Target: DUF4304 domain-containing protein from Alphaproteobacteria

Target sequence: MNAKEVAGVFTQLGWTPKRDIDRYAEKETGDRVVRILFTIKDLDDFQKFEGSHSIRTETFTAAVKEIEGGRGEYNDLLKVNFKNKVRFQEPEITRKHIEIACDKAIEWAMSVDIDQRYEELCSLDPATPGAAGVWHLAALALNQHTNKLLTYQKHFETGDRCGFVNFITKDYIDRAVILAEQNEAGL

Starting binder: MKIFEDAMSDMLVEVTEEELKKVAKALGISPEIDPNSVKEGIPYEQNGKIYLMIDPHVEKVEELQ

Computed backbone of the complex, before any changes:
């Protein structure tokens, strides 16, 4: 199958295929959206399929976007470990391979404890490399850690960045505080 | 060269300045550090260390070690 045919199989299985920069498929499942980012490559004697599954929630995606000022792509709550991605190398990728990828993605996604994931994100060290600081701020804002956000804000006012990556400016902290206050007020 | 899984299971590679030149040449990317961006293939610095986010689909990661 080619990539368009694979997207058609996802539709037949109840997923919504999408394409922007990458090809992916999404399915609403319980309290979360399951996503499979997929590629399919034709080689001389075989095809290579790879599916990278993740979960997102509308609430977390919106919080990250708000803290980033309406920008960014850091909207998944959790992605599968790269070693556990679904991979097939076969003479031909078939419907059965796509079915297995979907079943594995759903099984993994429903095994994720969202509350535990939020606890992990709230406990992250702000000095954690990369964009993880944004997810930390979003988790704090959504889980009523307003005092911790205010502590970060005070540190930034004195020039202490708490180890956050450089693109996380005071504006990010300020927006996280506002979001936390809105959530506490039920707004 | 240290390899990390970030909180979103993307691959971050901590590199020295010397390793960055080698890795950038091998991957065909610019070794120029951008202090204001964390994007795949663009080196950045945090707390005195240099990091590169690599798509784990790239089989060359093992060759870079």
């Amino acid at each position: 199958m080619n990539a368009k045919e694979v997207a058609g199989v996802f539709t037949q299985l109840g997923w919504t295929p999408k394409r922007d920069i990458d090809r992916y498929a999404e399915k609403e499942t319980g309290d979360r959206v399951v996503r499979i980012l997929f590629t399919i490559k034709d080689l001389d004697d075989f095809q290579k399929f790879e599916g990278s599954h993740s979960i997102r929630t509308e609430t977390f995606t919106a919080a990250v976007k708000e803290i980033e000022g309406g920008r960014g792509e850091y909207n998944d709550l959790l992605k599968v470990n790269f070693k556990n991605k679904v991979r097939f190398q076969e003479p031909e990728i078939t419907r059965k391979h796509i079915e297995i990828a979907c079943d594995k993605a759903i099984e993994w996604a429903m095994s994720v404890d969202i509350d535990q994931r939020y606890e992990e994100l709230c406990s992250l060290d702000p000095a954690t490399p990369g964009a993880a600081g944004v997810w930390h701020l979003a988790a704090l804002a959504l889980n009523q850690h307003t005092n911790k956000l205010l502590t970060y804000q005070k540190h930034f006012e004195t020039g202490d960045r708490c180890g956050f990556v450089n693109f996380i400016t005071k504006d990010y902290i300020d927006r996280a505080v506002i979001l936390a206050e809105q959530n506490e007020a039920g707004l | 060269m240290k390899i990390f899984e970030d909180a979103m299971s993307d691959m971050l590679v901590e590199v020295t300045e010397e390793e960055l030149k080698k890795v950038a040449k091998a991957l065909g990317i610019s070794p120029e550090i951008d202090p204001n961006s964390v994007k795949e293939g663009i080196p950045y610095e945090q707390n005195g260390k240099i990091y590169l986010m690599i798509d784990p689909h790239v089989e060359k990661v093992e060759e870079l070690q």

All structures and outcomes below were computed by structure prediction, and none was measured in an experiment.

## Variant 1: E5D/D6E

Binder Glu5 hydrogen-bonded to target Asn81 and packed against it and Phe82, while binder Asp6 grazed target Trp135. The variant ranked level with the starting design, which remained the template. Asp5 kept the hydrogen bond and the Phe82 contact, and Glu6 brushed target Thr128. Both swaps conserved charge, and a salt bridge gained elsewhere may have offset two lost hydrogen bonds.

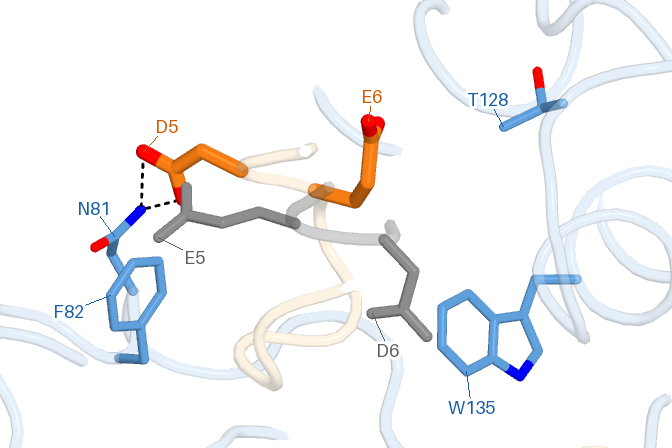
E5D/D6E with target Asn81, Phe82, Thr128 and Trp135, showing old side chains in gray, new ones in orange and target residues in blue. Throughout, dashed lines are the polar contacts of just the one model drawn; the text goes by what most predictions agree on, which may be fewer bonds.

## Variant 2: Y51W

Tyr51, on the binder's fourth strand, rested against target Pro129. The modelled interface was essentially unchanged, and the swap was not kept. Trp51 made the same contact, suggesting that either aromatic ring could cover the proline.

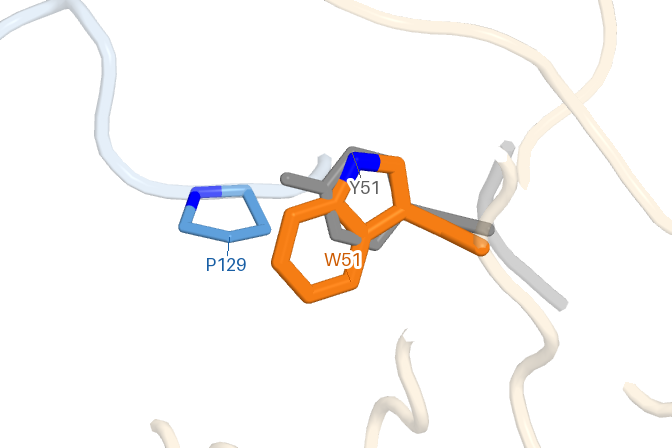
Y51W with target Pro129.

## Variant 3: L12Q

Leu12, on the binder's second strand, also packed against target Pro129. This variant outperformed the template in silico and replaced it. Gln12 retained the contact, while binder Phe4 gained packing on target Pro129 and binder Asp6 on target Trp135. The benefit may have come from these neighbouring adjustments, since glutamine found no new partner itself.

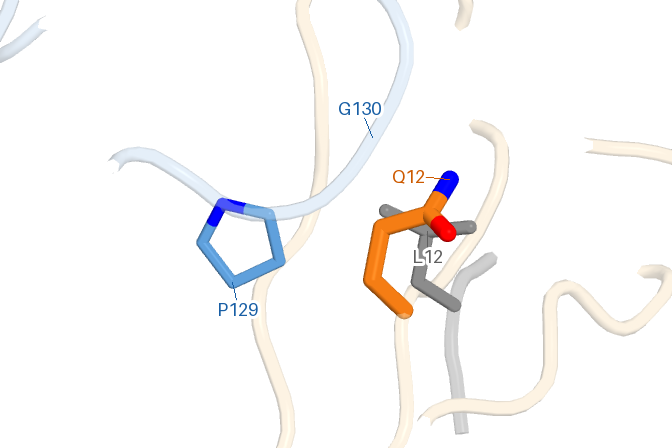
L12Q with target Pro129 and Gly130.

## Variant 4: D10N/P35D

In the new template, binder Asp10 had no stable partner, and the backbone of loop residue Pro35 hydrogen-bonded to target Asn166. The pair was predicted to strengthen binding, and both swaps were carried forward. Asn10 formed a hydrogen bond with target Lys79, and Asp35 packed against target Asn166. Binder Ala7 also shifted its packing from target Trp135 to Leu124. The new bond may have helped, but neither swap was tested alone.

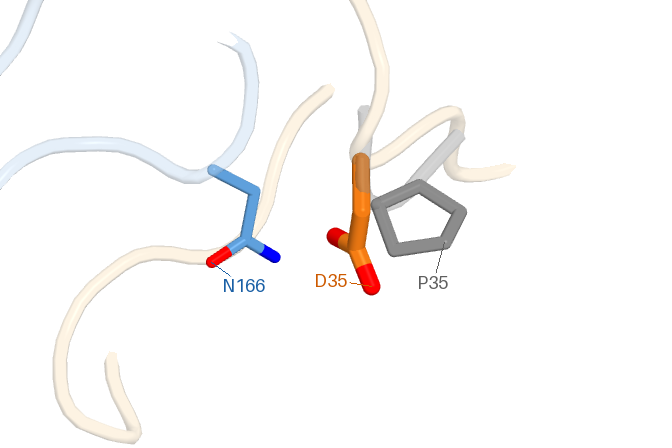
P35D with target Asn166.

## Variant 5: Y51N

Binder Tyr51 still lay against target Pro129. With asparagine there, the design ranked far lower and was dropped. Asn51 hardly reached the proline, and binder Glu5 lost its packing on target Phe82. Given that tryptophan had been tolerated, the position probably needed a broad ring face, which a small amide could not supply.

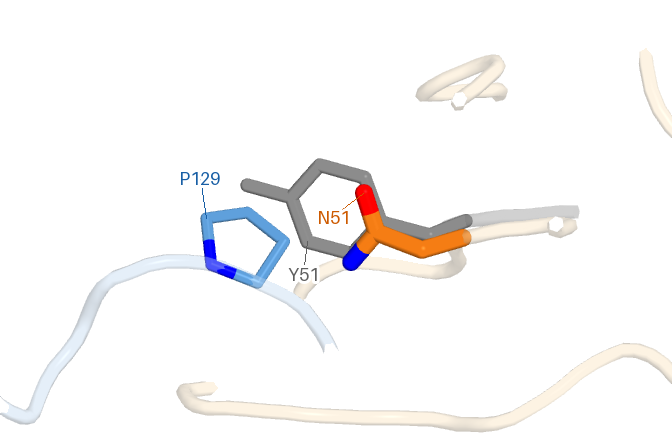
Y51N with target Pro129.

## Variant 6: S9R/N10F

On the binder's second strand, Ser9 packed against target Lys79 and hydrogen-bonded to its backbone, and Asn10 bonded to the same residue. The modelled interface deteriorated, so the template was retained. Arg9 lay along target Lys79, Val80 and Asn81, and Phe10 reached target Tyr74 and Trp135. Both hydrogen bonds to Lys79 were gone, and the added packing apparently did not compensate, although the cost could not be assigned to either swap.

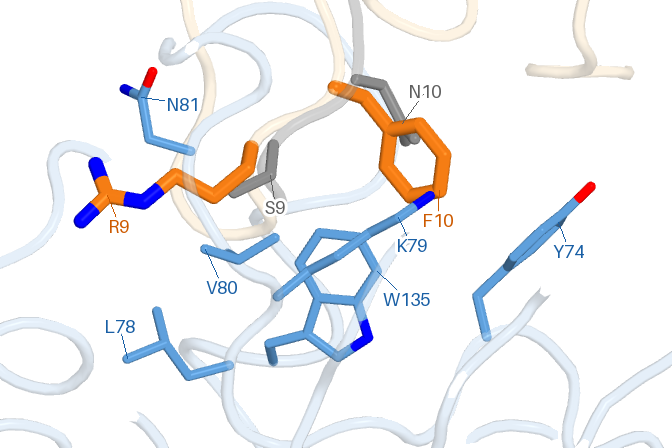
S9R/N10F with target Tyr74, Lys79, Val80, Asn81 and Trp135.

## Variant 7: Y44R

Tyr44, on the binder's third strand, packed against target Gly130 and Val165 and hydrogen-bonded to the Gly130 backbone. The swap was expected to reduce affinity sharply and was rejected. No reliable bound arrangement emerged. Glycine leaves its backbone exposed to a flat ring, and a flexible, charged arginine probably could not reproduce tyrosine's combination of close packing and a well-placed hydroxyl.

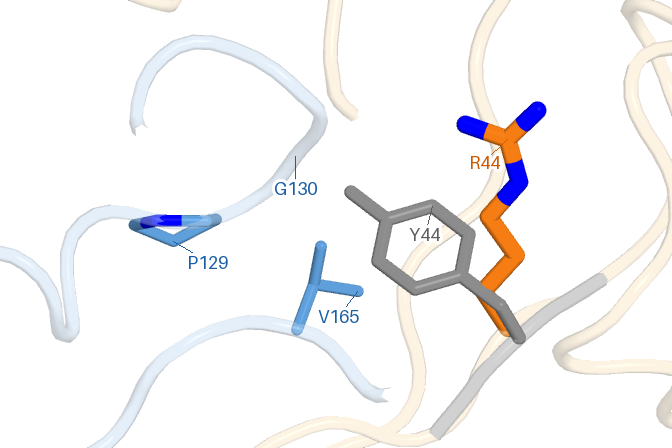
Y44R laid onto the template's pose, with target Pro129, Gly130 and Val165.

## Variant 8: F4K/N47T

Phe4, on the binder's first strand, contacted target Pro129, while loop residue Asn47 touched target Gly163 and hydrogen-bonded to its backbone. The variant fell far below the template, and neither swap was kept. Its position on the target was too uncertain to assign contacts. Losing a ring beside the proline or placing a branched residue in the loop could each have been responsible.

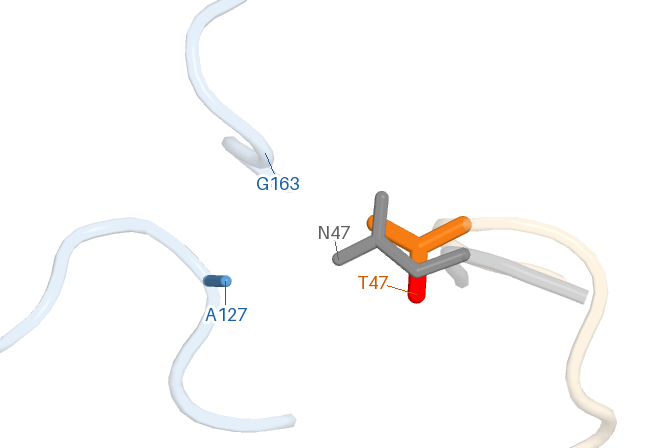
N47T laid onto the template's pose, with target Ala127 and Gly163.

## Variant 9: D6A/Q46M

Binder Asp6 only skimmed target Pro129. Gln46, on the binder's third strand, hydrogen-bonded to the backbones of target Ala127, Thr128, Gly130 and Gly163 and packed against Pro129 and Val165. The design underperformed badly in silico and was discarded. No convincing complex was predicted. Methionine lacks the amide that linked the two target loops, making Q46M the likelier cause, though this pair did not isolate it.

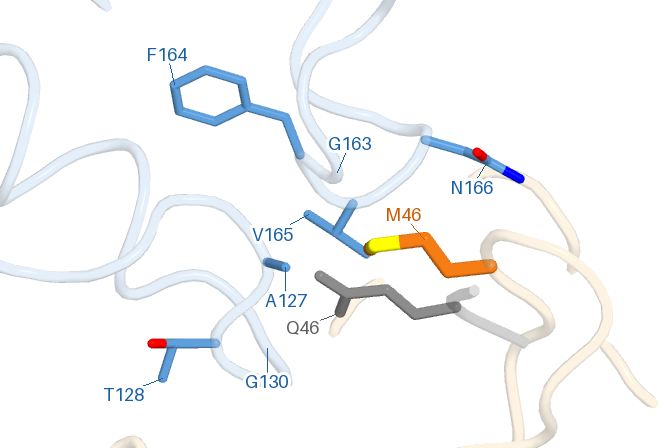
Q46M laid onto the template's pose, with target Ala127, Thr128, Gly130, Gly163 and Val165.

## Variant 10: S9Q

Binder Ser9 sat against target Lys79, hydrogen-bonded to its backbone. Glutamine was predicted to weaken binding greatly, and serine stayed. The binder could not be placed with confidence. Together with the earlier arginine variant, this suggested that the close approach to the target backbone suited a short side chain better than a long one, even a polar one.

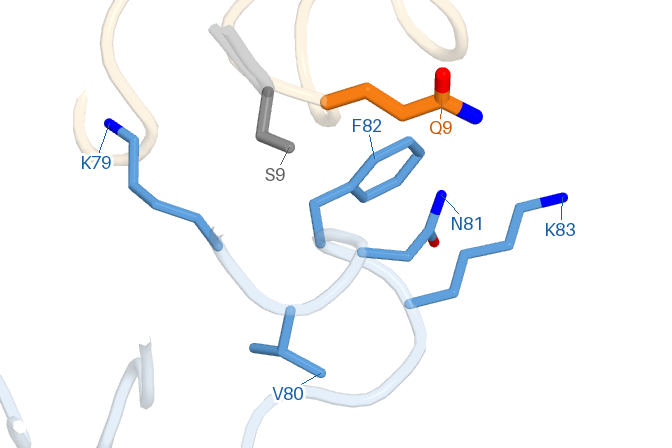
S9Q laid onto the template's pose, with target Lys79, Val80, Asn81 and Phe82.

## Variant 11: Q46E

Binder Gln46 bridged the backbones of the target loops around Gly130 and Gly163. The variant ranked much lower and was not adopted. It gave no dependable binding geometry. Glutamate has nearly the same shape as glutamine but cannot donate hydrogen bonds when charged, and it probably faced backbone carbonyls unfavorably. Like methionine, it lacked the amide this site appeared to require.

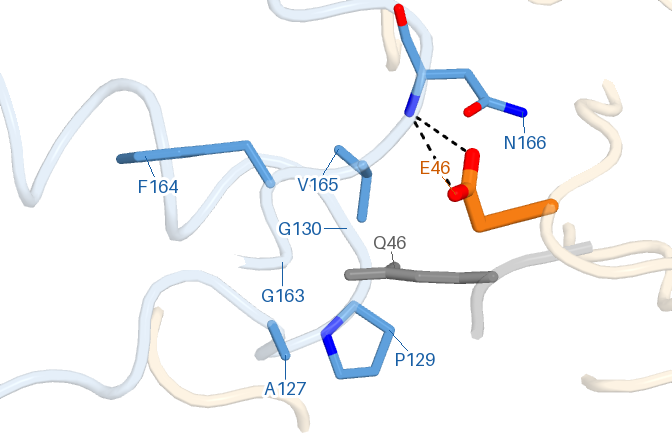
Q46E with target Ala127, Pro129, Gly130, Gly163 and Val165.

## Variant 12: D55S

Asp55 lay in a binder loop and made no lasting contact with the target. The modelled interface improved greatly, and this variant became the template. Ser55 only brushed target Phe82. Elsewhere, binder Asp35 gained a hydrogen bond to target Asn166, and binder Glu5 lost its packing on target Phe82. These small changes did not explain so large a gain, though removing an unpaired charge near the interface may have contributed.

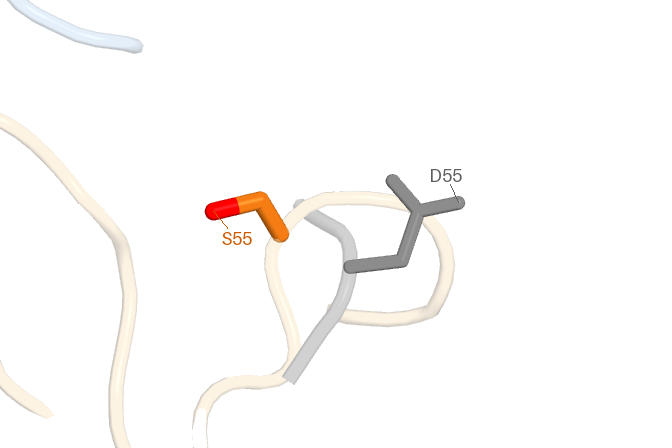
D55S, with no target residue close enough to be drawn.

## Variant 13: A7V

Ala7, in the loop between the binder's first two strands, packed against target Leu124 and hydrogen-bonded through its backbone to target Arg117. A large drop in affinity was predicted, so alanine was retained. The complex was too uncertain to interpret. Valine's two extra methyl groups may have crowded the target and displaced the backbone from Arg117.

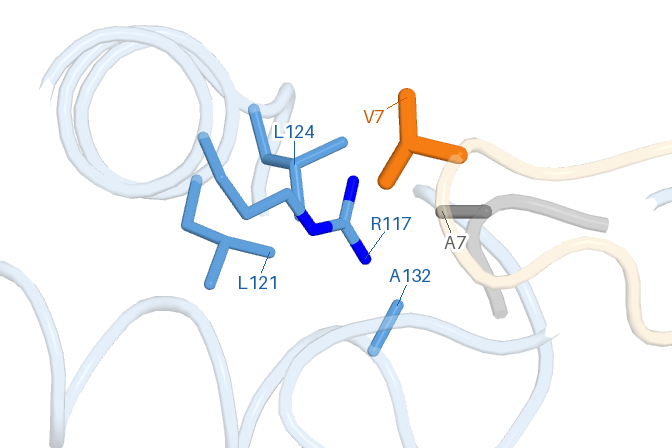
A7V with target Arg117, Leu121, Leu124 and Ala132.

## Variant 14: N47D

Binder Asn47 contacted target Gly163 and hydrogen-bonded to its backbone. The variant underperformed the template in silico and was set aside. Asp47 lost both interactions and packed against target Ala127 instead, while binder Gln46 gained contact with target Phe164. A negative charge was probably a poor match for the backbone carbonyl of Gly163.

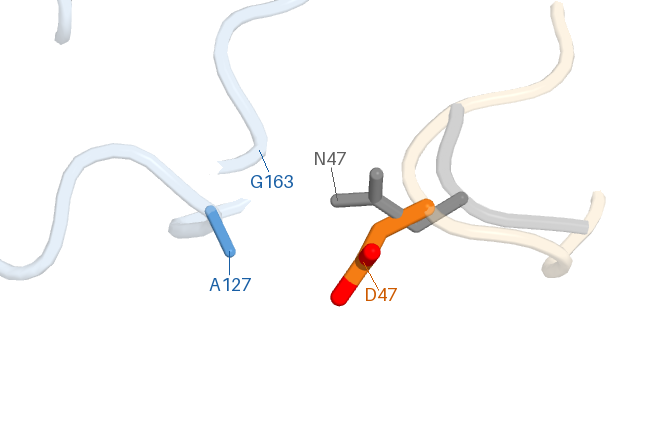
N47D with target Ala127 and Gly163.

## Variant 15: N47Q

This swap lengthened binder Asn47, the partner of target Gly163, by one methylene. The ranking was about the same, and the template did not change. Gln47 still packed against the glycine but lacked the hydrogen bond. That bond therefore seemed dispensable, and aspartate's penalty more likely reflected its charge or the lost packing.

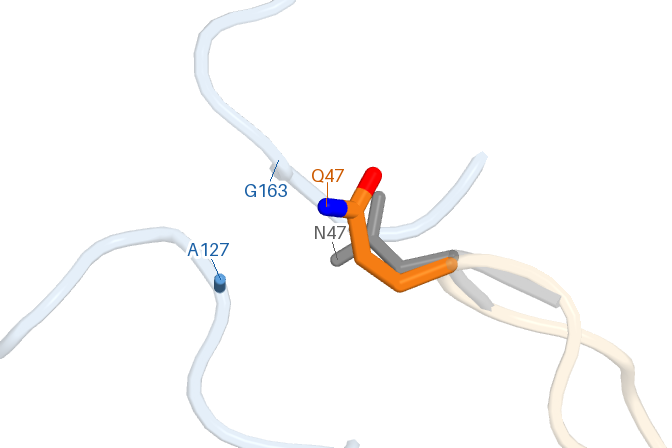
N47Q with target Ala127 and Gly163.

## Variant 16: A7L

Binder Ala7 lay against target Leu124, with its backbone bonded to target Arg117. The leucine variant ranked far beneath the template and was rejected. As with valine, no trustworthy complex was obtained. Two larger hydrophobic residues with different branching had now fared alike, pointing to a lack of space.

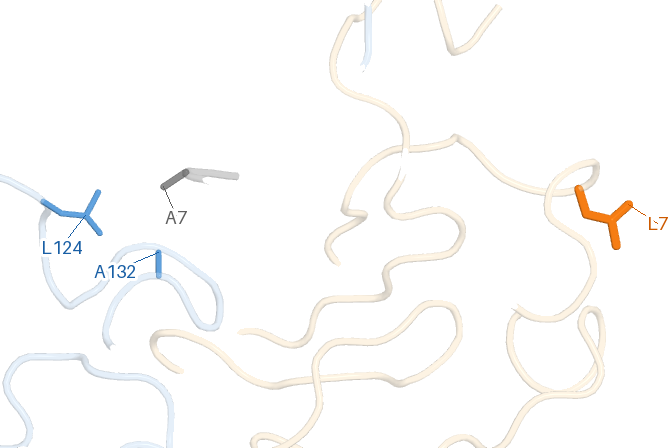
A7L laid onto the template's pose, with target Leu124 and Ala132.

## Variant 17: D6M/M8F

Binder Asp6 made slight contact with target Pro129, and loop residue Met8 packed against target Trp135. The modelled interface deteriorated severely, and both swaps were dropped. The prediction did not settle on a credible bound position. A rigid phenyl ring may have fitted beside the tryptophan less well than flexible methionine, but an effect of D6M could not be excluded.

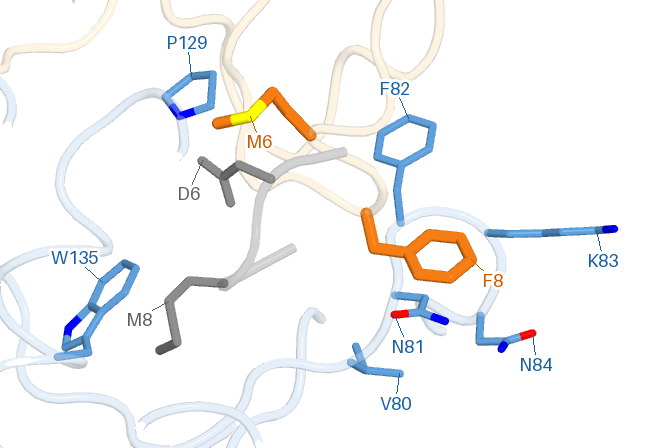
D6M/M8F laid onto the template's pose, with target Asn81, Phe82, Pro129 and Trp135.

## Variant 18: E45R

Glu45, on the binder's third strand, made only marginal contact with target Asn166. Predicted binding was little changed, and the template stood. Arg45 was equally peripheral, while binder Asp35 traded its earlier contacts with Asn166 for a hydrogen bond from its own backbone. The tolerated charge reversal suggested that side chain 45 contributed little, unlike its two neighbours.

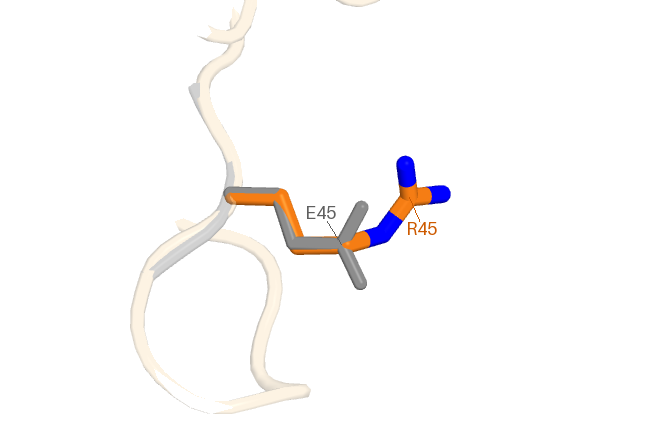
E45R, with no target residue close enough to be drawn.

## Final design and target preferences

The best design was variant 12, carrying D10N/L12Q/P35D/D55S. It ranked far higher than the starting binder, and its interface was predicted with confidence.

Final binder: MKIFEDAMSNMQVEVTEEELKKVAKALGISPEIDDNSVKEGIPYEQNGKIYLMISPHVEKVEELQ

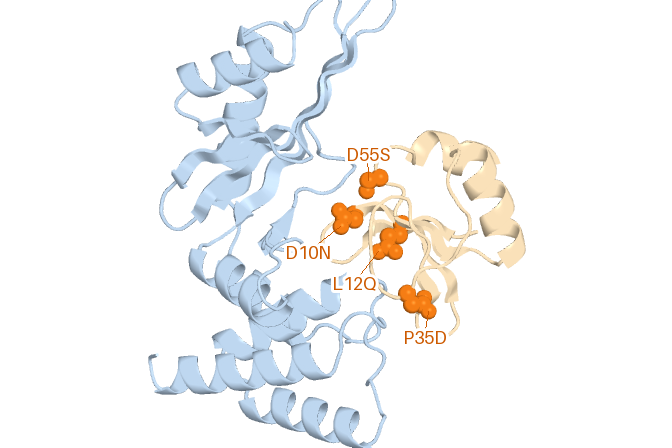
The final complex, with the target in pale blue, the binder in pale orange and side chains that differ from the start as orange spheres.

The predictions favored a binder that engaged the exposed backbone of the target's Ala127–Gly130 and Gly163–Phe167 loops. This called for glutamine at binder position 46 to bond to both loops, tyrosine at 44 against target Gly130 and Val165, and an aromatic residue at 51 over target Pro129. A neutral amide was preferred at 47, beside target Gly163. Binder Phe4 and Val38 added packing on these loops, and Asp35 bonded to target Asn166.

Along the binder's first two strands and their connecting loop, small residues were favored: alanine at 7, against target Arg117 and Leu124, and serine at 9, against target Lys79. Binder Asn10 also bonded to that lysine, Met8 covered target Trp135, and Met11 and Val58 packed on target Phe82. Glutamine at binder position 12 and serine at 55 were favored despite having no firm contacts in the final model.

The predictions argued against added bulk at binder positions 7 and 9, loss of the ring at 44 or 51, and negative charge at 46 or 47, where the binder met the target's backbone.